Designing a minibinder against a nucleotidyl transferase domain

A leucine at the start of a helix, just past a proline-glycine turn, marks this site on the polymerase nucleotidyl transferase domain-containing protein from Actinomycetota. Beside it lie a strand and a loop that carry charges of both signs.

Target sequence: MDLRPGLHLDDEALAEFAVRNGIRRLSLFGSALRDDFGPDSDVDLLVEFEPDRIPGLLQIAAMELELEHLVGRQVELRTYDDLSRQFRDDVVRSARPLHAA

Starting design, a 72-residue minibinder: PLNIDYDNMTKEEFEAKIKELAEIADSPYHKSEAEKFLFYAAQGKISEDAYKFVLKRLARVVEEKLAEEANQ

Modelled complex:
Amino acid sequence: MDLRPGLHLDDEALAEFAVRNGIRRLSLFGSALRDDFGPDSDVDLLVEFEPDRIPGLLQIAAMELELEHLVGRQVELRTYDDLSRQFRDDVVRSARPLHAA
Amino acid sequence: PLNIDYDNMTKEEFEAKIKELAEIADSPYHKSEAEKFLFYAAQGKISEDAYKFVLKRLARVVEEKLAEEANQ
């Protein structure tokens, strides 16, 4: 799938990654959805994990590195709970779904 | 901004800052993860890149929390 012009993600590779890592939903948010996305912008992904498979920070670091390989850009994984209370609901409302288990 | 100089810190300075920021983030998840990280760091099992990753992540969470509090 194309996340935006010039930014491609293999659907099957993403699905395999998500299943292996206990990911229920993965969605695109942030500047990748807007016109201010530039060459140095990170790709922001909203992730929901299976409740019995919550990863630690080092596991998240490994996932971000693997996703960087799949996307071709630096990736930041965020959960609903680690987003600012001021914008987390807006993020959920406007995020573009990429994967759902 | 927290003004952290990631390229000029010792491992001891990283560990102290990680502990400090986990307390400010004030979430069970971040406190527990910081404790686990520091446990493995004490055994010499943590790379320099992992120190920077964990500290940068905590710093972003704390910066967002402090900005949120300042706007209330």

All structures and binding outcomes described here are computed, not measured.

The binder's second helix covers the leucine, target Leu57. Binder Tyr29 and Glu33 rest against it and hydrogen bond to the target backbone at Pro55 and Leu57 respectively, while binder Phe37 meets target Leu58. Along the third helix, binder Phe53 lies on target Ile60, Ala61 and Glu64, and salt bridges follow: binder Arg57 to target Glu64 and Asp82, binder Arg60 to target Glu76, binder Glu64 to target Arg78, and binder Glu68 to target Arg85. Substitutions are always in the binder, and each round is built on, and compared with, the best design so far.

Round 1 tries Ala50→Glu/Glu68→Arg/Asn71→Ser, and the predicted effect is negative. Binder positions 50 and 71 only graze the target before and after. Position 68 trades its salt bridge with target Arg85 for a close approach of like charges, the likeliest cause, though it is not isolated here.

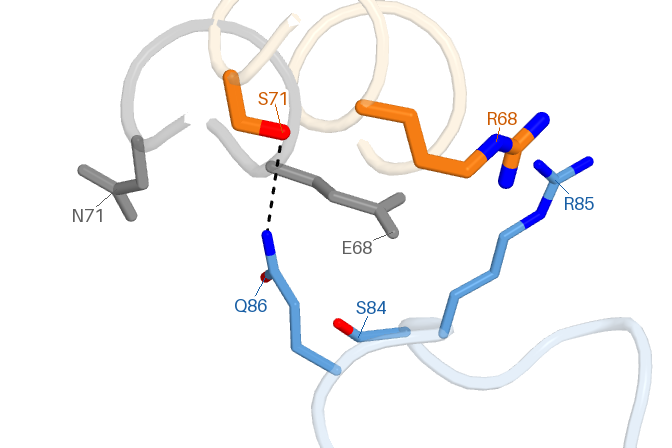
Glu68→Arg and Asn71→Ser near target Ser84, Arg85 and Gln86, with old side chains gray, new ones orange and target residues blue. These views use one predicted model apiece and draw its polar contacts as dashes; the text follows the consensus of the predictions, so the two can differ.

In round 2, Glu33→Asp/Phe37→Glu/Asn71→Ile is expected to hurt badly. The variant has no reliable placement on the target. The shorter Asp33 may not reach the backbone of target Leu57, and Glu37 would put a charge against the nonpolar target Leu58, but these effects cannot be separated.

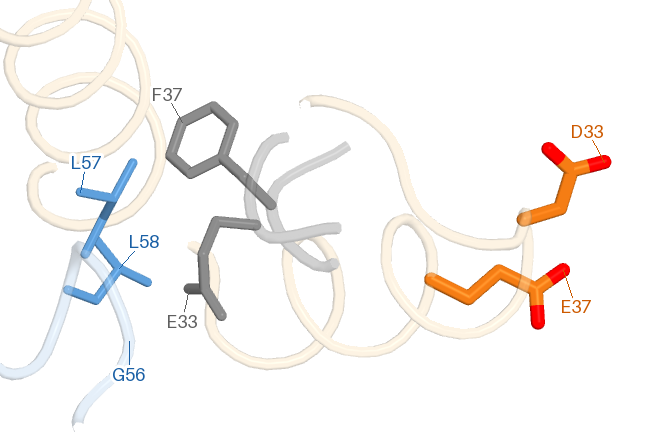
Glu33→Asp and Phe37→Glu, laid onto the earlier pose, with target Gly56, Leu57 and Leu58.

Round 3 makes Glu68→Leu alone, and the design is predicted to bind more weakly. The glutamate's salt bridge to target Arg85 and its hydrogen bonds to that loop disappear, and the leucine merely brushes target Ser84. This polar edge seems to offer little to a hydrocarbon side chain.

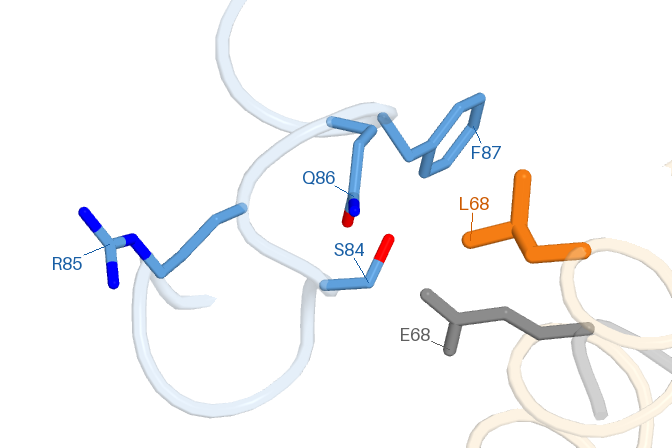
Glu68→Leu beside target Ser84, Arg85, Gln86 and Phe87.

For Tyr29→Phe/Phe37→His/Arg57→Asn, in round 4, the predicted effect is strongly negative. No dependable complex emerges. Phe29 lacks the hydroxyl for bonding to target Pro55, His37 is a more polar partner for target Leu58, and Asn57 cannot form salt bridges with target Glu64 and Asp82. Any of these could contribute.

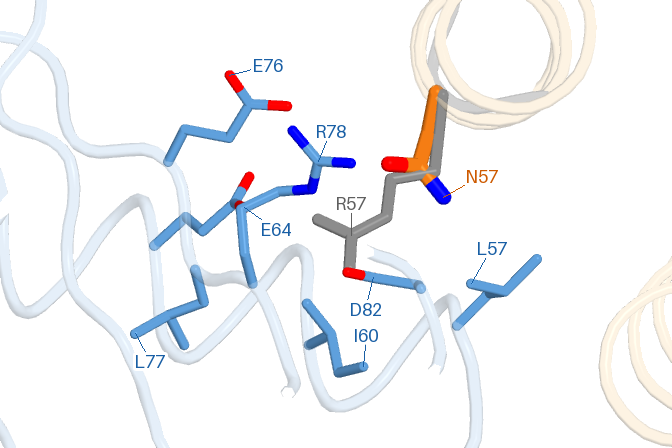
Arg57→Asn, laid onto the earlier pose, among target Leu57, Glu64, Leu77 and Asp82.

Round 5 tests Glu64→Gln, which is expected to hurt. The salt bridge with target Arg78 becomes a hydrogen bond, and the amide also bonds to the backbone of target Asp82 and Leu83. Elsewhere, binder Tyr29 comes away from target Leu57. The added hydrogen bonds apparently do not repay the lost charge pairing and packing.

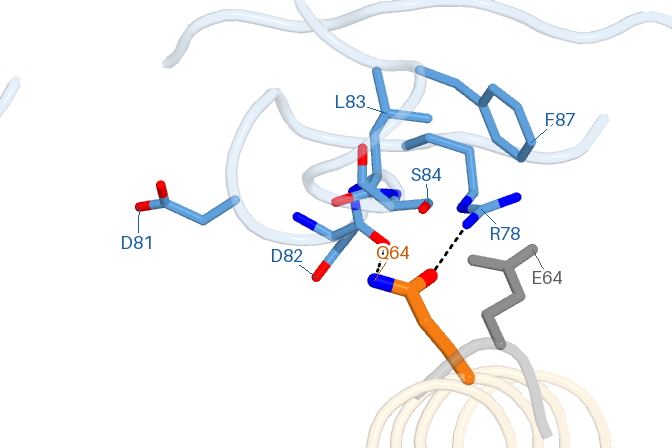
Glu64→Gln with target Arg78, Asp82, Leu83 and Ser84.

With Tyr29→Phe/Glu64→Pro/Glu68→Asp, the round 6 design is predicted to bind far more weakly. Its position on the target is uncertain. Proline removes the partner of target Arg78 and may distort the binder's third helix, while the other substitutions remove a hydroxyl and shorten the reach toward target Arg85.

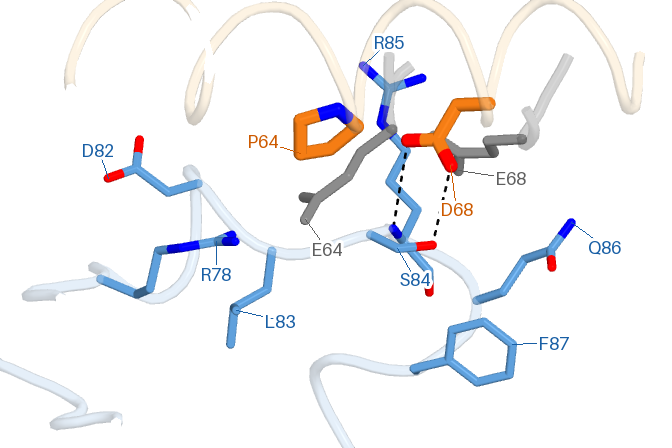
Glu68→Asp and Glu64→Pro near target Arg78, Asp82 and Arg85.

Round 7 brings Tyr29→Asn/Phe37→Leu/Phe53→Val, and the predicted effect is heavily negative. The binder cannot be placed with confidence. Each substitution replaces an aromatic ring with something smaller, which plausibly leaves too little cover over target Leu57, Leu58, Ile60 and Ala61.

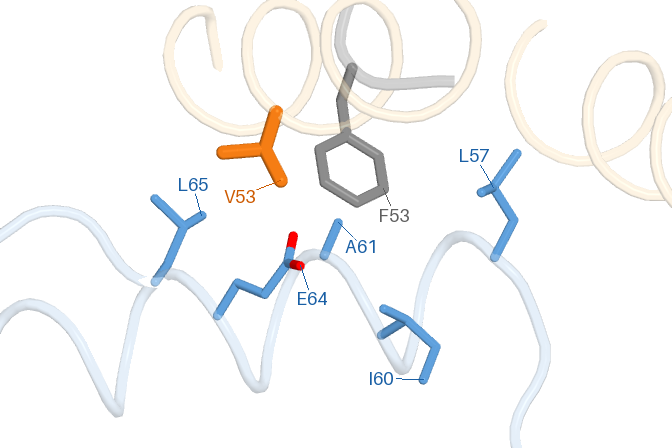
Phe53→Val facing target Ile60, Ala61, Glu64 and Leu65.

In round 8, His30→Tyr is expected to help. The histidine has no lasting contact with the target, whereas the tyrosine lies against target Leu57 and hydrogen bonds to target Asp82. A larger ring with a polar tip seems well suited to this boundary between nonpolar and charged surface. The variant replaces the starting design as the best design so far.

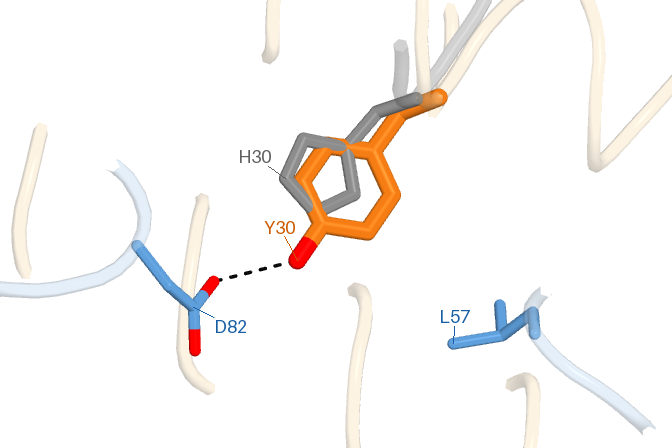
His30→Tyr with target Leu57 and Asp82.

Round 9 combines Glu33→Ile/Arg57→Tyr/Arg60→Tyr, a set expected to hurt severely. No trustworthy pose results. Isoleucine cannot supply the side-chain hydrogen bond to target Leu57, and the tyrosines give up the salt bridges to target Glu64 and Glu76, so several polar anchors probably go at once.

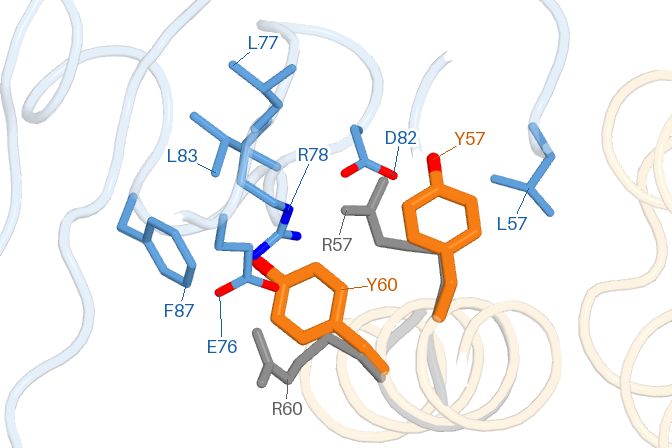
Arg57→Tyr and Arg60→Tyr, laid onto the earlier pose, near target Glu76, Leu77, Arg78 and Asp82.

Round 10 introduces Glu33→Ser/Phe53→Leu/Glu64→Asn, and the design is predicted to bind more tightly. Ser33 keeps the hydrogen bond to the backbone of target Leu57, Leu53 sits on target Ala61 and Leu65, and Asn64 exchanges the salt bridge with target Arg78 for a bond to the backbone of target Asp82. Binder Tyr30 loses its hydrogen bond, but binder Tyr29 now meets target Gly56, and binder Tyr40 and Ile46 reach target Leu58. Smaller side chains may let the helices settle closer, although no single one can be credited. All three are carried forward.

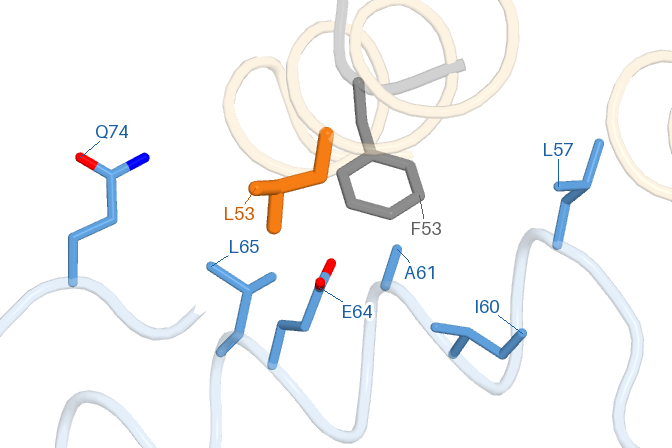
Phe53→Leu against target Ile60, Ala61, Glu64 and Leu65.

For round 11, Ser33→Val/Ala50→Arg/Leu53→Met, the predicted effect is sharply negative. The bound arrangement is unresolved. Valine removes the hydroxyl that bonds to target Leu57, and the longer side chains at 50 and 53 could crowd target Ala61 and Leu65, leaving the cause open.

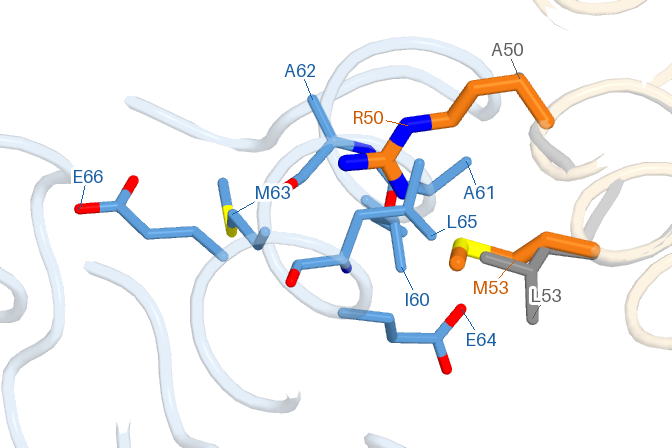
Ala50→Arg and Leu53→Met, laid onto the earlier pose, along target Ile60 to Glu66.

In round 12, Glu35→Lys/Lys36→Glu/Glu63→Asp is expected to help. None of these positions holds a steady contact with the target in either form, and the only addition is binder Leu53 touching target Glu64. The contacts do not really explain the gain. This variant becomes the best design so far.

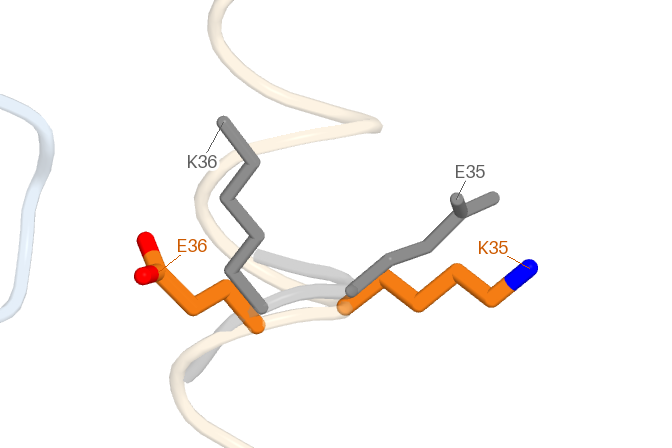
Lys36→Glu and Glu35→Lys, with no target residue near enough to draw.

Round 13 makes Ile46→Glu, and the result is predicted to bind more weakly. This binder loop residue only skims target Leu58 either way, yet the pose moves. Binder Ser33 loses its bond to target Leu57, and binder Tyr29 and Tyr40 leave target Gly56 and Leu58, although binder Tyr30 regains target Asp82. A charge at the rim of the nonpolar patch may unsettle the fit.

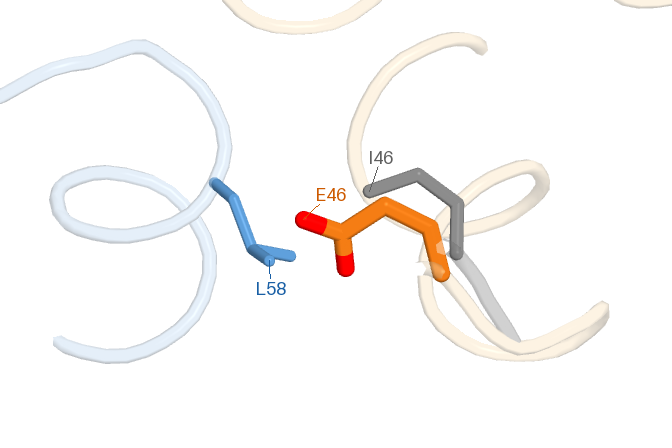
Ile46→Glu beside target Leu58, with the old binder laid onto the new pose.

Ala50→Thr/Val54→Ile/Glu68→Leu, in round 14, has a negative predicted effect. Ile54 extends the valine's contact with target Leu57 to target Leu58 and Ala61, while Thr50 stays marginal. Leu68 still leans on target Arg85 but has no salt bridge. That loss would agree with round 3, though crowding at 50 or 54 is also possible.

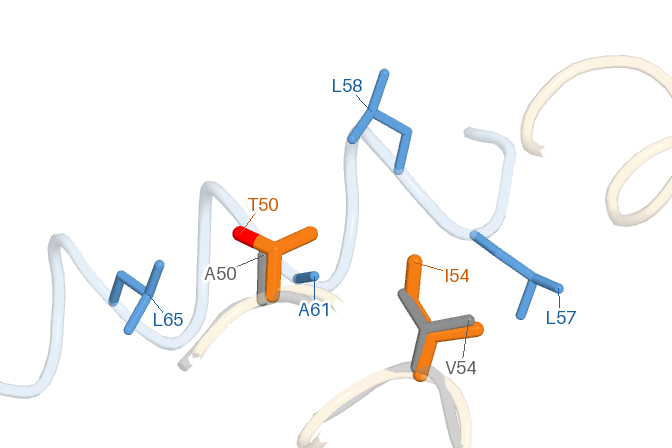
Val54→Ile and Ala50→Thr with target Leu57, Leu58, Ala61 and Leu65.

Round 15 tries Asn64→Arg, which is expected to hurt greatly. In place of the bond to the backbone of target Asp82, the arginine forms salt bridges with target Asp44 and Glu76 and sits near the like charge of target Arg78. The binder shifts, and its Ser33 and Tyr40 lose their hydrogen bond and packing respectively. The new ion pairs appear to come at the expense of the fit around the target leucines.

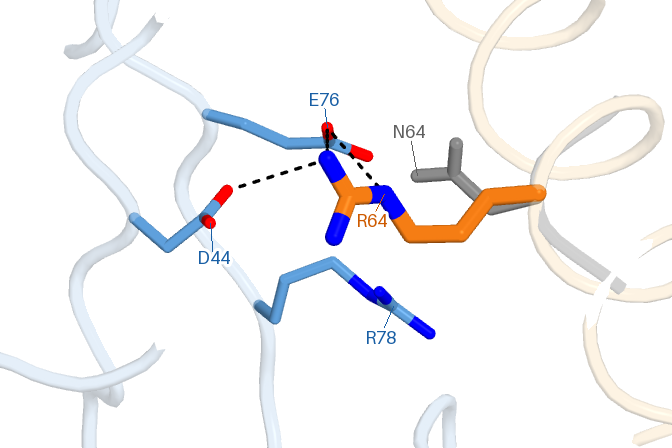
Asn64→Arg with target Asp44, Glu76 and Arg78, the old binder laid onto the new pose.

With Arg57→Val, the round 16 design is predicted to bind much more weakly. The arginine lies along target Leu57 and Ile60, pairs with target Glu64 and Asp82, and bonds to the backbone of target Leu77. Valine offers only nonpolar contact with target Ile60 and Ala61. The pose slips, costing binder Ser33 its hydrogen bond and binder Phe37 its hold on target Leu58. Both length and charge probably matter here.

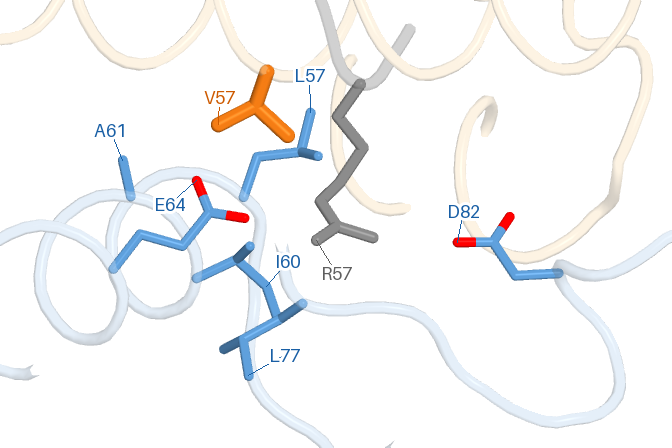
Arg57→Val among target Ile60, Ala61, Glu64, Leu77 and Asp82.

Round 17 tests Ser33→Asn/Leu53→Arg/Glu68→Ala, and predicted binding is about unchanged. Asn33 preserves the serine's contacts. Arg53 leaves target Leu65 but still lies on target Ala61 and Glu64, adding salt bridges to target Glu64 and Glu68, while binder Ala68 gives up the one to target Arg85. Gains and losses may cancel, and the substitutions are not kept.

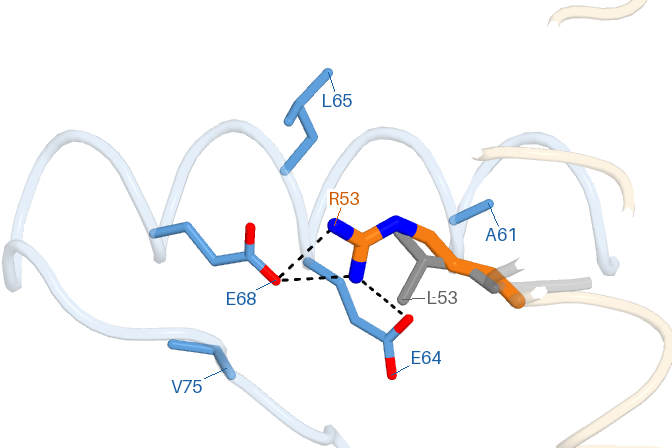
Leu53→Arg with target Ala61, Glu64, Leu65 and Glu68.

In round 18, Leu53→Asn has a negative predicted effect. The asparagine still touches target Ala61 and hydrogen bonds to target Glu64, but the leucine's packing against target Glu64 and Leu65 is gone. A short polar side chain seems a poor cover for this face of the helix.

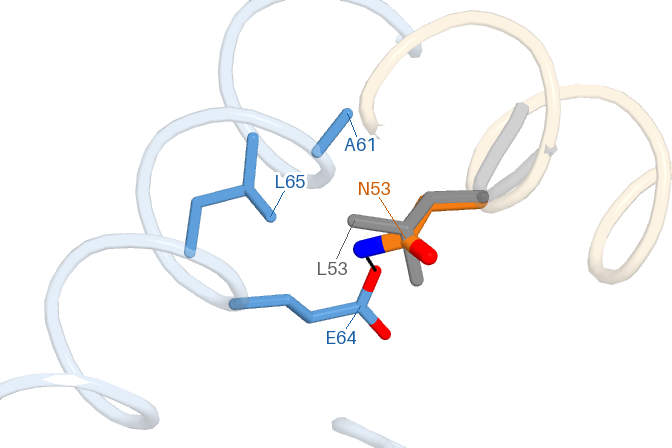
Leu53→Asn facing target Ala61, Glu64 and Leu65.

Round 19 makes Ser33→Leu, and it is expected to hurt severely. No convincing pose remains. Serine fits against target Gly56 and bonds to the backbone of target Leu57, where the first turn of a helix typically leaves amide groups unpaired. A leucine side chain cannot satisfy them and probably obstructs the approach.

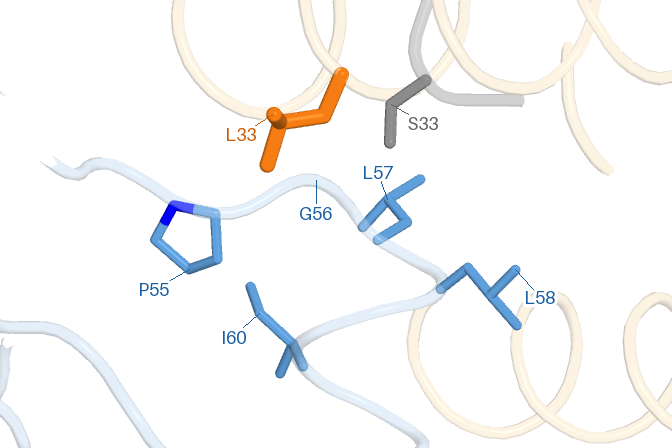
Ser33→Leu near target Pro55, Gly56, Leu57 and Leu58.

The best design overall comes from round 12 and is predicted to bind far more tightly than the start, with a confidently modelled interface. It carries His30→Tyr/Glu33→Ser/Glu35→Lys/Lys36→Glu/Phe53→Leu/Glu63→Asp/Glu64→Asn.

Final sequence: PLNIDYDNMTKEEFEAKIKELAEIADSPYYKSSAKEFLFYAAQGKISEDAYKLVLKRLARVVDNKLAEEANQ

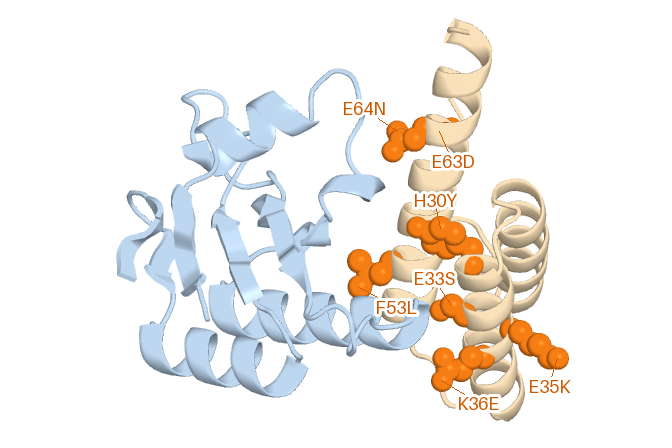
The whole final complex, with the target pale blue, the binder pale orange and side chains that differ from the start as orange spheres.

The predictions favor a binder that surrounds the target's leucines while satisfying the backbone beside them. Binder Tyr30, Val54 and Leu58 enclose target Leu57, binder Phe37 and Tyr40 cover target Leu58, and binder Tyr29 bonds to target Pro55. Of these, only Tyr30 is supported by a single substitution. Binder position 33 calls for a polar side chain that bonds to the backbone of target Leu57, as serine, asparagine and glutamate do. Every variant with a nonpolar residue there fares badly, as does the aspartate variant, which also lacks Phe37.

On the binder's third helix, the predictions favor arginine at 57, spanning target Glu64 and Asp82, and a side chain at 53 with enough hydrocarbon to lie on the target helix, such as leucine or perhaps arginine. They favor glutamate at 68, opposite target Arg85. Binder Arg60 pairs with target Glu76 and binder Asn64 bonds to target Asp82, though neither choice is shown by itself to be the best available. The things to avoid are arginine or glutamine at binder position 64, a negative charge at 46, and new polar contacts that pull the binder out of its seat on target Leu57 and Leu58.